Side-chain replacements in a nanobody against Floccifex acylphosphatase

The target was acylphosphatase from Floccifex, a small enzyme that hydrolyzes acyl phosphates. Its site lay where a helix runs alongside a beta sheet, with aromatic side chains bordered by polar and acidic ones.

Target sequence: MFPFKKKKQEQIILNPEDKRFCFHFYGKVQGVGFRFVCSQYALQYHLTGWVCNEKDGSVILQIQGCVDKIQQLIQQLHKDTYIRIESYDFKEIPVVKESGFVAKY

Starting nanobody: QVQLVESGGGLVQAGGSLRLSCAASGFTISNYIMRWYRQAPGKEREWVAAIIPFGGSTYYADSVKGRFTISRDNAKNTVYLQMNSLKPEDTAVYYCNVIIRKGSPYLDDYWGQGTQVTVSA

All structures and binding effects here were inferred by computation, not observed. Numbering is sequential along each chain and follows no antibody scheme. Replaced residues always belong to the nanobody, and each candidate was compared with the working design, the best one up to that point.

1. I33L changed a CDR1 residue that rested against target I85 and Y88. The binder ended up with weaker predicted binding. No reliable pose emerged, but since leucine is equally large and hydrophobic, side-chain shape probably mattered.

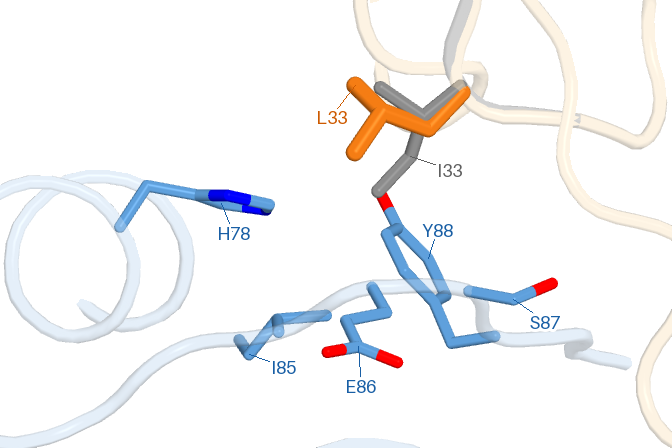
I33L near target I85 and Y88, with the old side chain gray, the new one orange and target residues blue. Throughout, dashed lines are the polar contacts of just the one model drawn; the text goes by what most predictions agree on, which may be fewer bonds.

2. I33V shortened the same contact with target I85 and Y88. The computed verdict was unfavorable, and the complex was uncertain. Valine keeps isoleucine's beta branch, so branching alone apparently was not enough.

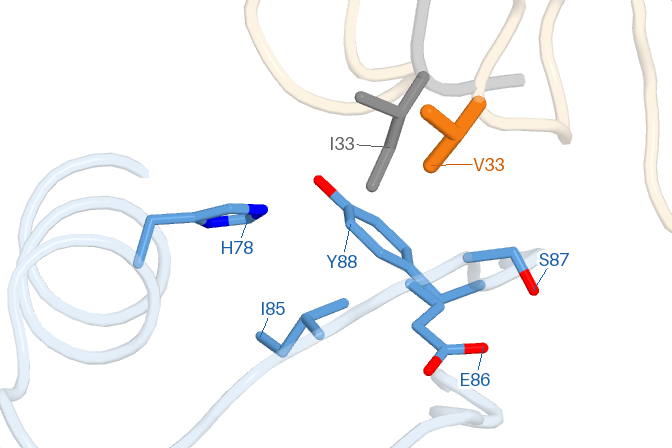
I33V beside target H78, I85 and Y88.

3. I33D, R35Q, S57H and R101G came together. Besides I33's packing, R35 had hydrogen-bonded to the backbone of target I85 and E86, S57 to target Q75, and R101 to target Y26, with a salt bridge to target D56. Calculations indicated that the set disfavored complex formation. No pose was dependable, though trading two positive charges for a negative one plausibly suited this acidic edge poorly.

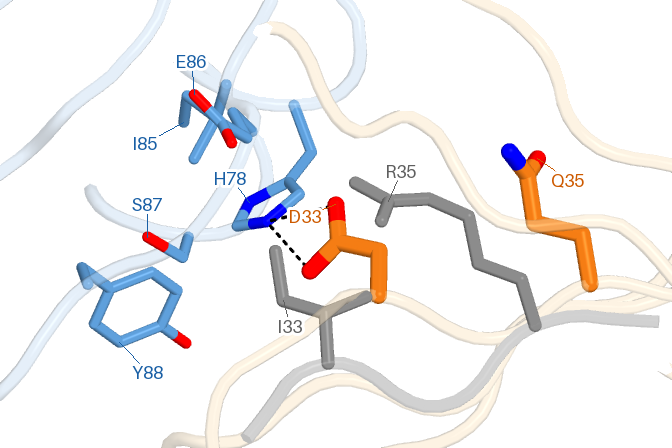
I33D and R35Q near target I85, E86 and Y88.

4. R35F, P53T, F54H and I99P touched all three CDRs. In CDR2, P53 lay against target Y88 and F90, while F54 nestled among target F21, F23, I70, Q71, I74, Y88 and F90. I99 touched target E86 and bonded through its backbone to target S87. The candidate showed a large loss in predicted affinity. Its placement was unresolved; a more polar ring in the hydrophobic pocket and the loss of R35's hydrogen bonds were both possible causes.

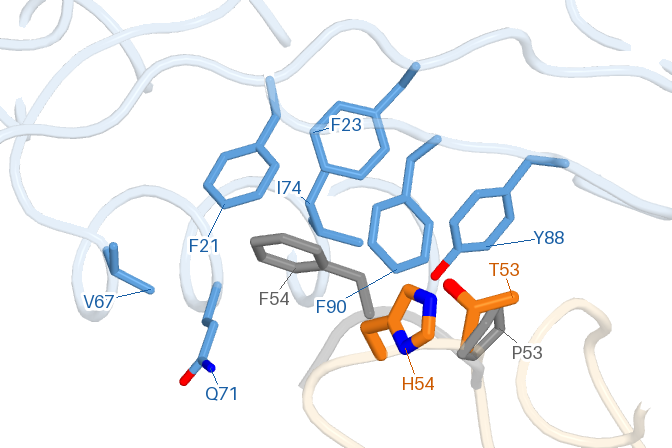
F54H and P53T overlaid on the earlier pose, by target F21, F23, Y88 and F90.

5. S104G altered a CDR3 residue with no lasting target contact. Predicted binding stayed put, so the replacement was not kept. Glycine only grazed target Y26 and D56. Nanobody P105 gained contact with target D56, while I52 lost target Y88 and Y59 lost target Q75, shifts that may have cancelled out.

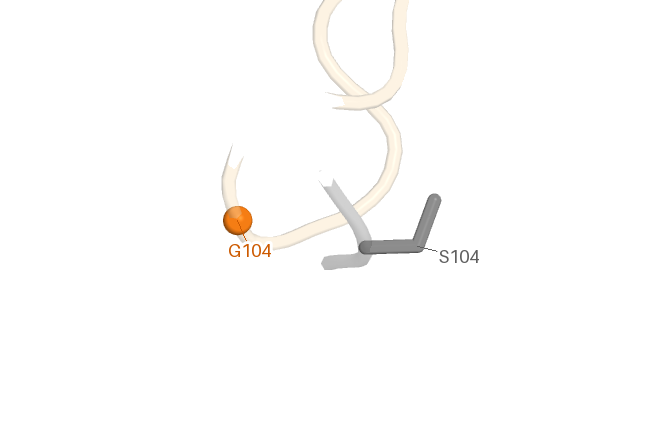
S104G, with no target residue near enough to draw.

6. Y32V, R35A, F54E and G55A replaced the backbone-binding arginine, the pocket phenylalanine, and two residues that brushed target S87 (Y32) and Q71 (G55). The binder ended up binding far worse in the model, with no trustworthy pose. Burying glutamate among hydrophobic residues would be costly, though its effect was not isolated.

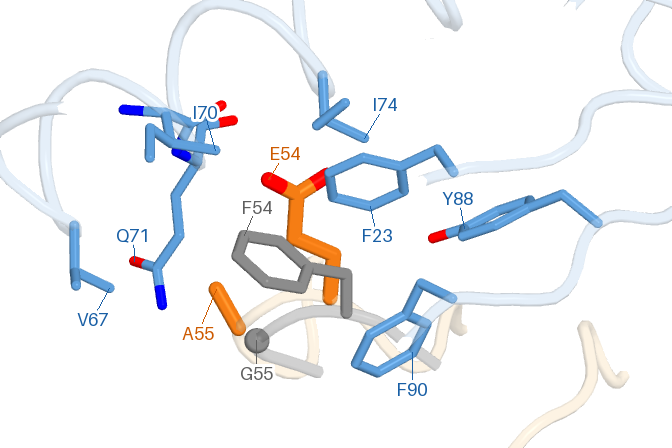
F54E and G55A overlaid on the earlier pose, by target F23, Q71 and Y88.

7. Y32N, P53G, F54Y and Y59P changed the light contact with target S87, the pair at the pocket, and a tyrosine lying on target Q75 and H78. The predicted verdict was strongly unfavorable. The binder could not be placed reliably. Glycine and proline may have distorted CDR2, and the pocket may not have accommodated a hydroxyl.

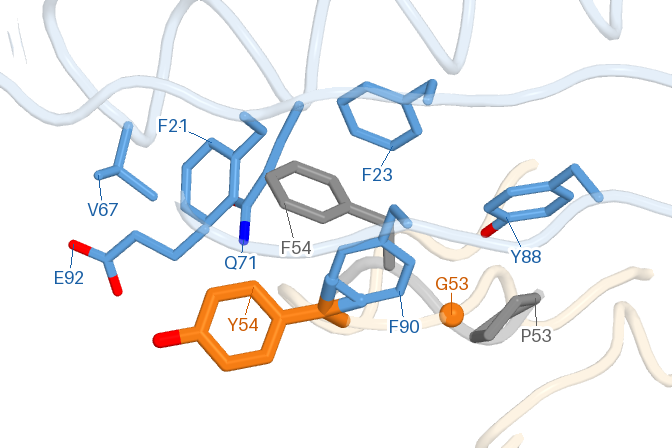
F54Y and P53G near target F21, F23, Y88 and F90.

8. F54W, Y59D, I99S and R101F replaced contacts with the target's pocket, helix, E86/S87 strand and Y26/D56 patch, respectively. Calculations indicated that they disfavored binding. New contacts were uncertain, but tryptophan may have been too bulky, and aspartate and serine offered less packing surface.

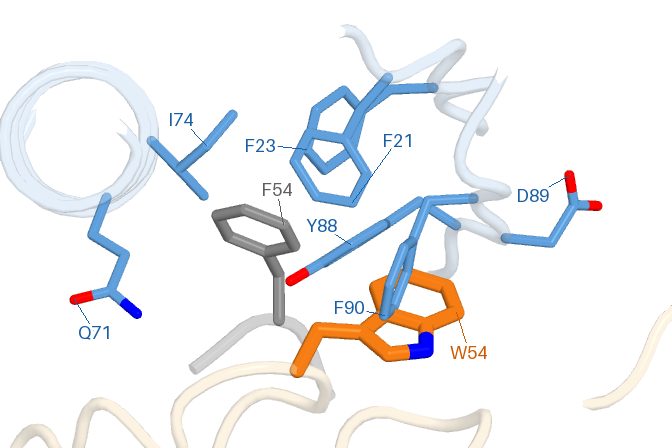
F54W overlaid on the earlier pose, among target F21, F23, I74 and Y88.

9. I33T, R35S, I99L and R101S changed three residues along the target strand from I85 to Y88, plus the arginine at target Y26 and D56. Computed affinity fell. No clear pose resulted; the serines were probably too short to reach the arginines' partners.

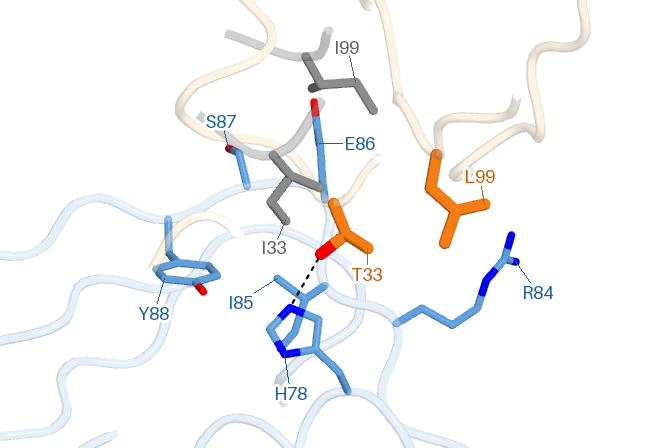
I33T and I99L along target I85, E86, S87 and Y88.

10. I52G, P53V, S57A and R101N replaced I52, which lay against target H78 and Y88, along with the proline at target F90 and the hydrogen-bond partners of target Q75 and Y26. Predicted binding went down sharply. Without a reliable structure, lost polar contacts and a looser CDR2 were only plausible explanations.

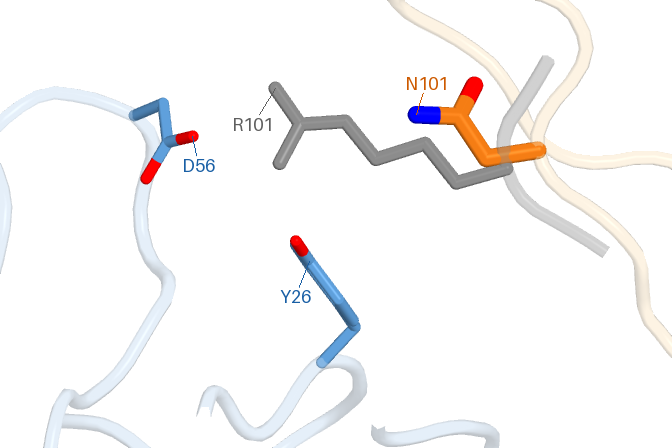
R101N overlaid on the earlier pose, beside target Y26 and D56.

11. G55L, I99V, K102R and D108E came next. G55 had skimmed target Q71, I99 had engaged target E86 and S87, and the other two had no stable contacts. The binder ended up with better predicted binding and became the working design, carrying all four. L55 packed against target Q71, while V99 kept target E86 but lost the backbone bond to S87. Leucine's added surface against the helix was a likely contributor, though no candidate tested it alone.

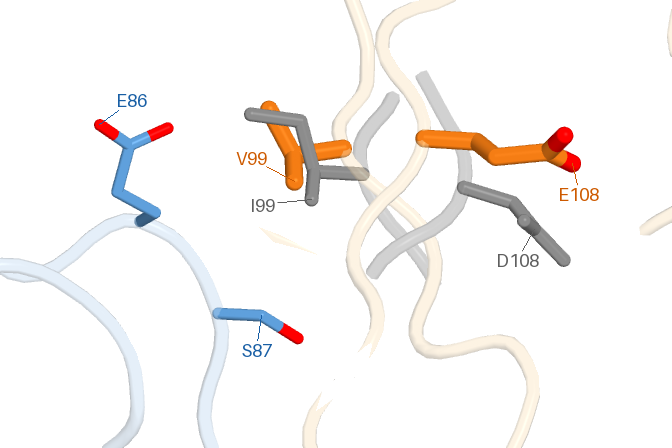
I99V and D108E with target E86 and S87.

12. I33Q, S57G, Y59F and L107M altered contacts with target I85/Y88, Q71 (now S57's hydrogen-bond partner), Q75/H78 and Y26/E86, respectively. The computed verdict was unfavorable. F59 preserved the helix contacts, but Q33 and G57 only brushed the target, M107 lost target E86, and F54 lost its backbone bond to target Y88. Several small losses probably added up.

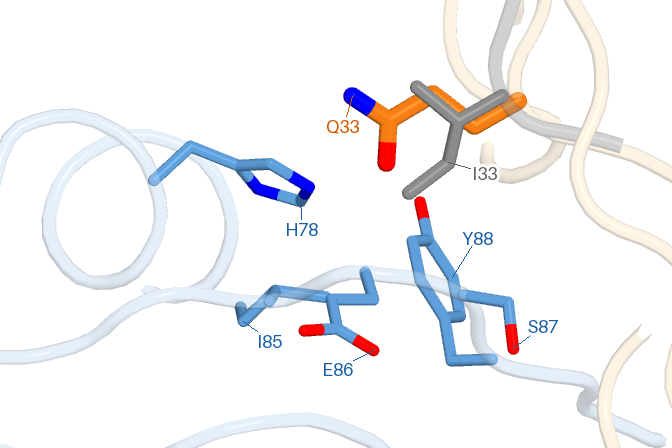
I33Q near target H78, I85, E86 and Y88.

13. P53Y alone replaced the proline against target Y88 and F90. Calculations indicated that it disfavored complex formation. Tyrosine kept both contacts and added hydrogen bonds to target Y88, so the contacts did not explain the result. Proline's rigidity may have helped shape the loop.

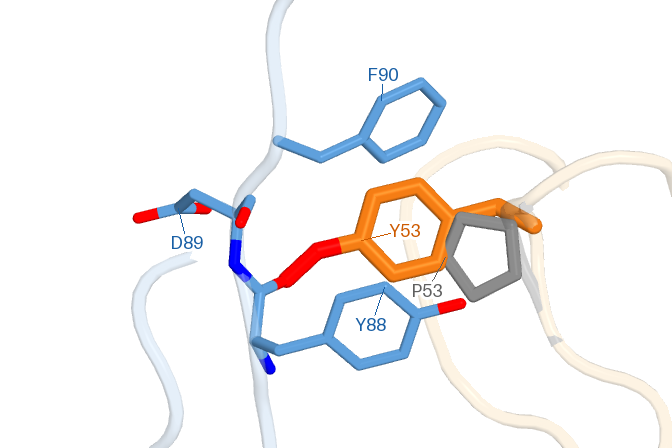
P53Y beside target Y88, D89 and F90.

14. R35F, P53T, L55V and Y59N changed residues contacting the target's I85 backbone, Y88/F90, Q71 and Q75/H78, respectively. The candidate showed a large loss in modelled affinity and no dependable pose. Phenylalanine cannot supply arginine's hydrogen bonds, and the smaller residues at 55 and 59 probably covered less of the helix.

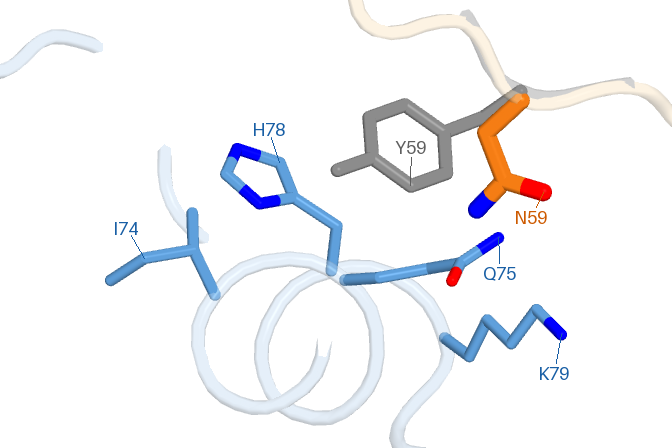
Y59N overlaid on the earlier pose, by target Q75 and H78.

15. L55K, Y59A, S104M and L107F replaced those same two helix contacts, a serine that by now hydrogen-bonded to target D56, and the leucine on target Y26 and E86. Predicted binding dropped steeply. The geometry was uncertain, but losing the ring on the helix and the serine hydroxyl could have weakened both ends of the interface.

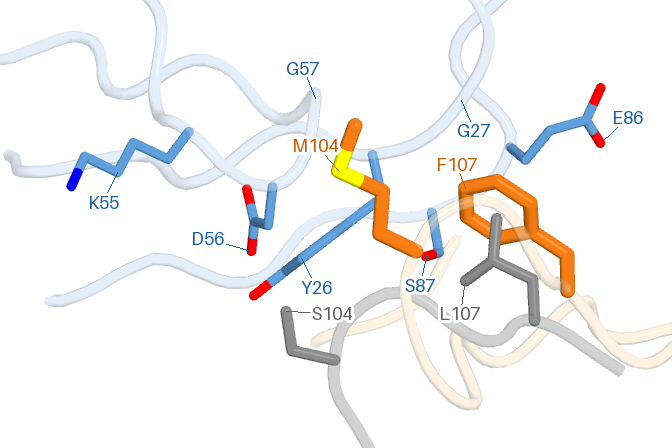
L107F and S104M near target Y26, D56 and E86.

16. I52T alone changed the CDR2 isoleucine against target H78 and Y88. The binder ended up binding far better in the calculations and became the working design. Threonine still packed against target Y88 and also hydrogen-bonded to it. Nanobody L55 reached target V67, while I33 lost target I85. A smaller, polar side chain may have let the loop settle more closely.

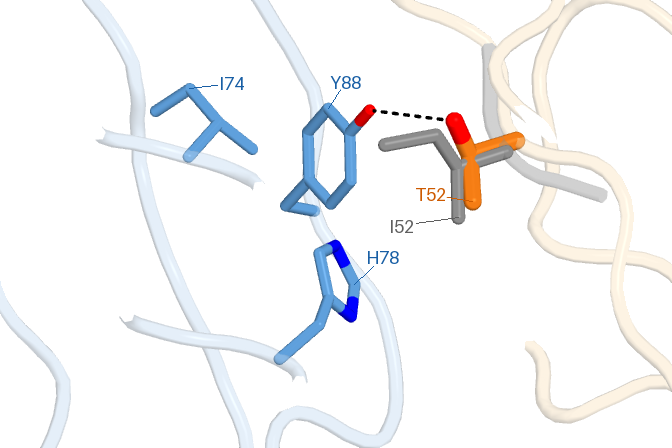
I52T with target I74, H78 and Y88.

17. T52R, F54N, R101Y and L107M replaced the threonine at target Y88, the pocket phenylalanine and both residues packing against target Y26. The predicted verdict was strongly unfavorable, with no credible pose. Arginine may have crowded position 52, and asparagine would fill the pocket poorly.

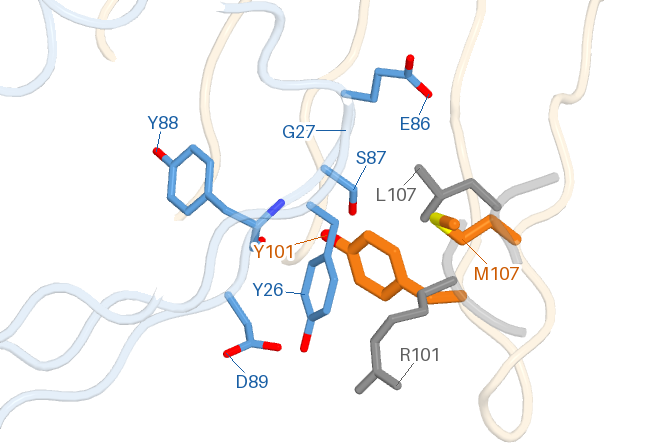
L107M and R101Y overlaid on the earlier pose, by target Y26, E86 and D89.

18. Y32H changed a CDR1 tyrosine that only grazed target S87. Calculations indicated that it favored complex formation, and it was kept. Histidine made no persistent target contact, so the contacts left this gain unexplained.

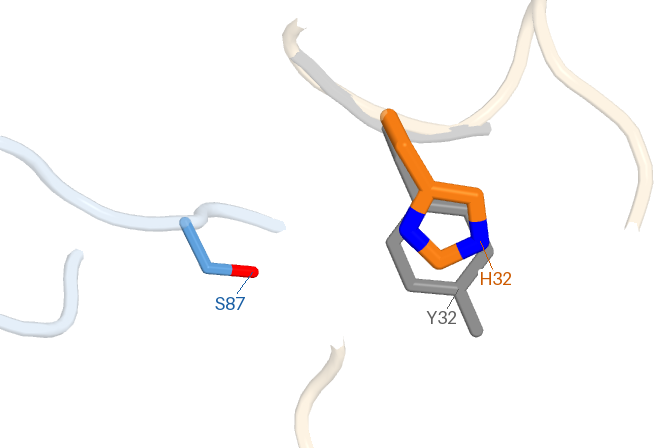
Y32H near target S87.

The best design was candidate 18, carrying Y32H, I52T, G55L, I99V, K102R and D108E. It was predicted to bind far better than the start, with a confidently modelled interface.

Final nanobody: QVQLVESGGGLVQAGGSLRLSCAASGFTISNHIMRWYRQAPGKEREWVAAITPFLGSTYYADSVKGRFTISRDNAKNTVYLQMNSLKPEDTAVYYCNVVIRRGSPYLEDYWGQGTQVTVSA

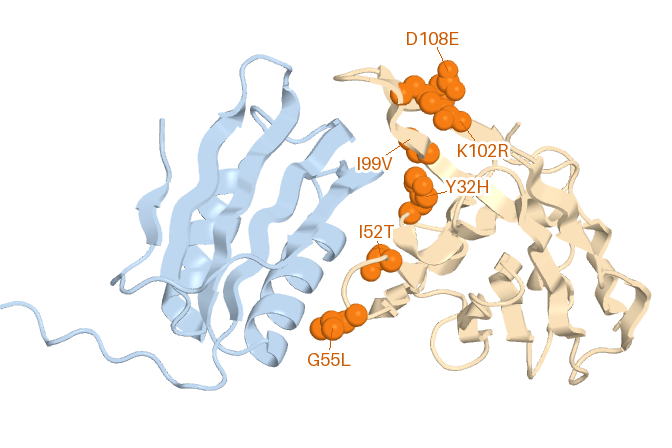
The final complex, with the target pale blue, the nanobody pale orange and side chains that differ from the start as orange spheres.

For this target, the predictions favored an interface centered on CDR2: phenylalanine at 54 in the pocket between helix and sheet, proline at 53 against target Y88 and F90, and leucine at 55 on target V67 and Q71. Small, polar threonine at 52 gave the clearest gain, although only its packing against target Y88, not its hydrogen bond, persisted in the final model. Isoleucine at 33 beat even its closest relatives, and histidine beat tyrosine at 32.

Around that center, the favored design used an aromatic ring at 59 on target Q75 and H78, and aliphatic V99 and L107 against target E86. Polar side chains held the rim: R35 at the backbone of target I85 and E86, S57 at target Q71, S104 at target D56, and R101 at target Y26, now with a salt bridge to target D89. The predictions argued against replacing I33 or P53. They also discouraged polar or oversized residues at 54 and removing R35 or R101, though that evidence came only from combined replacements.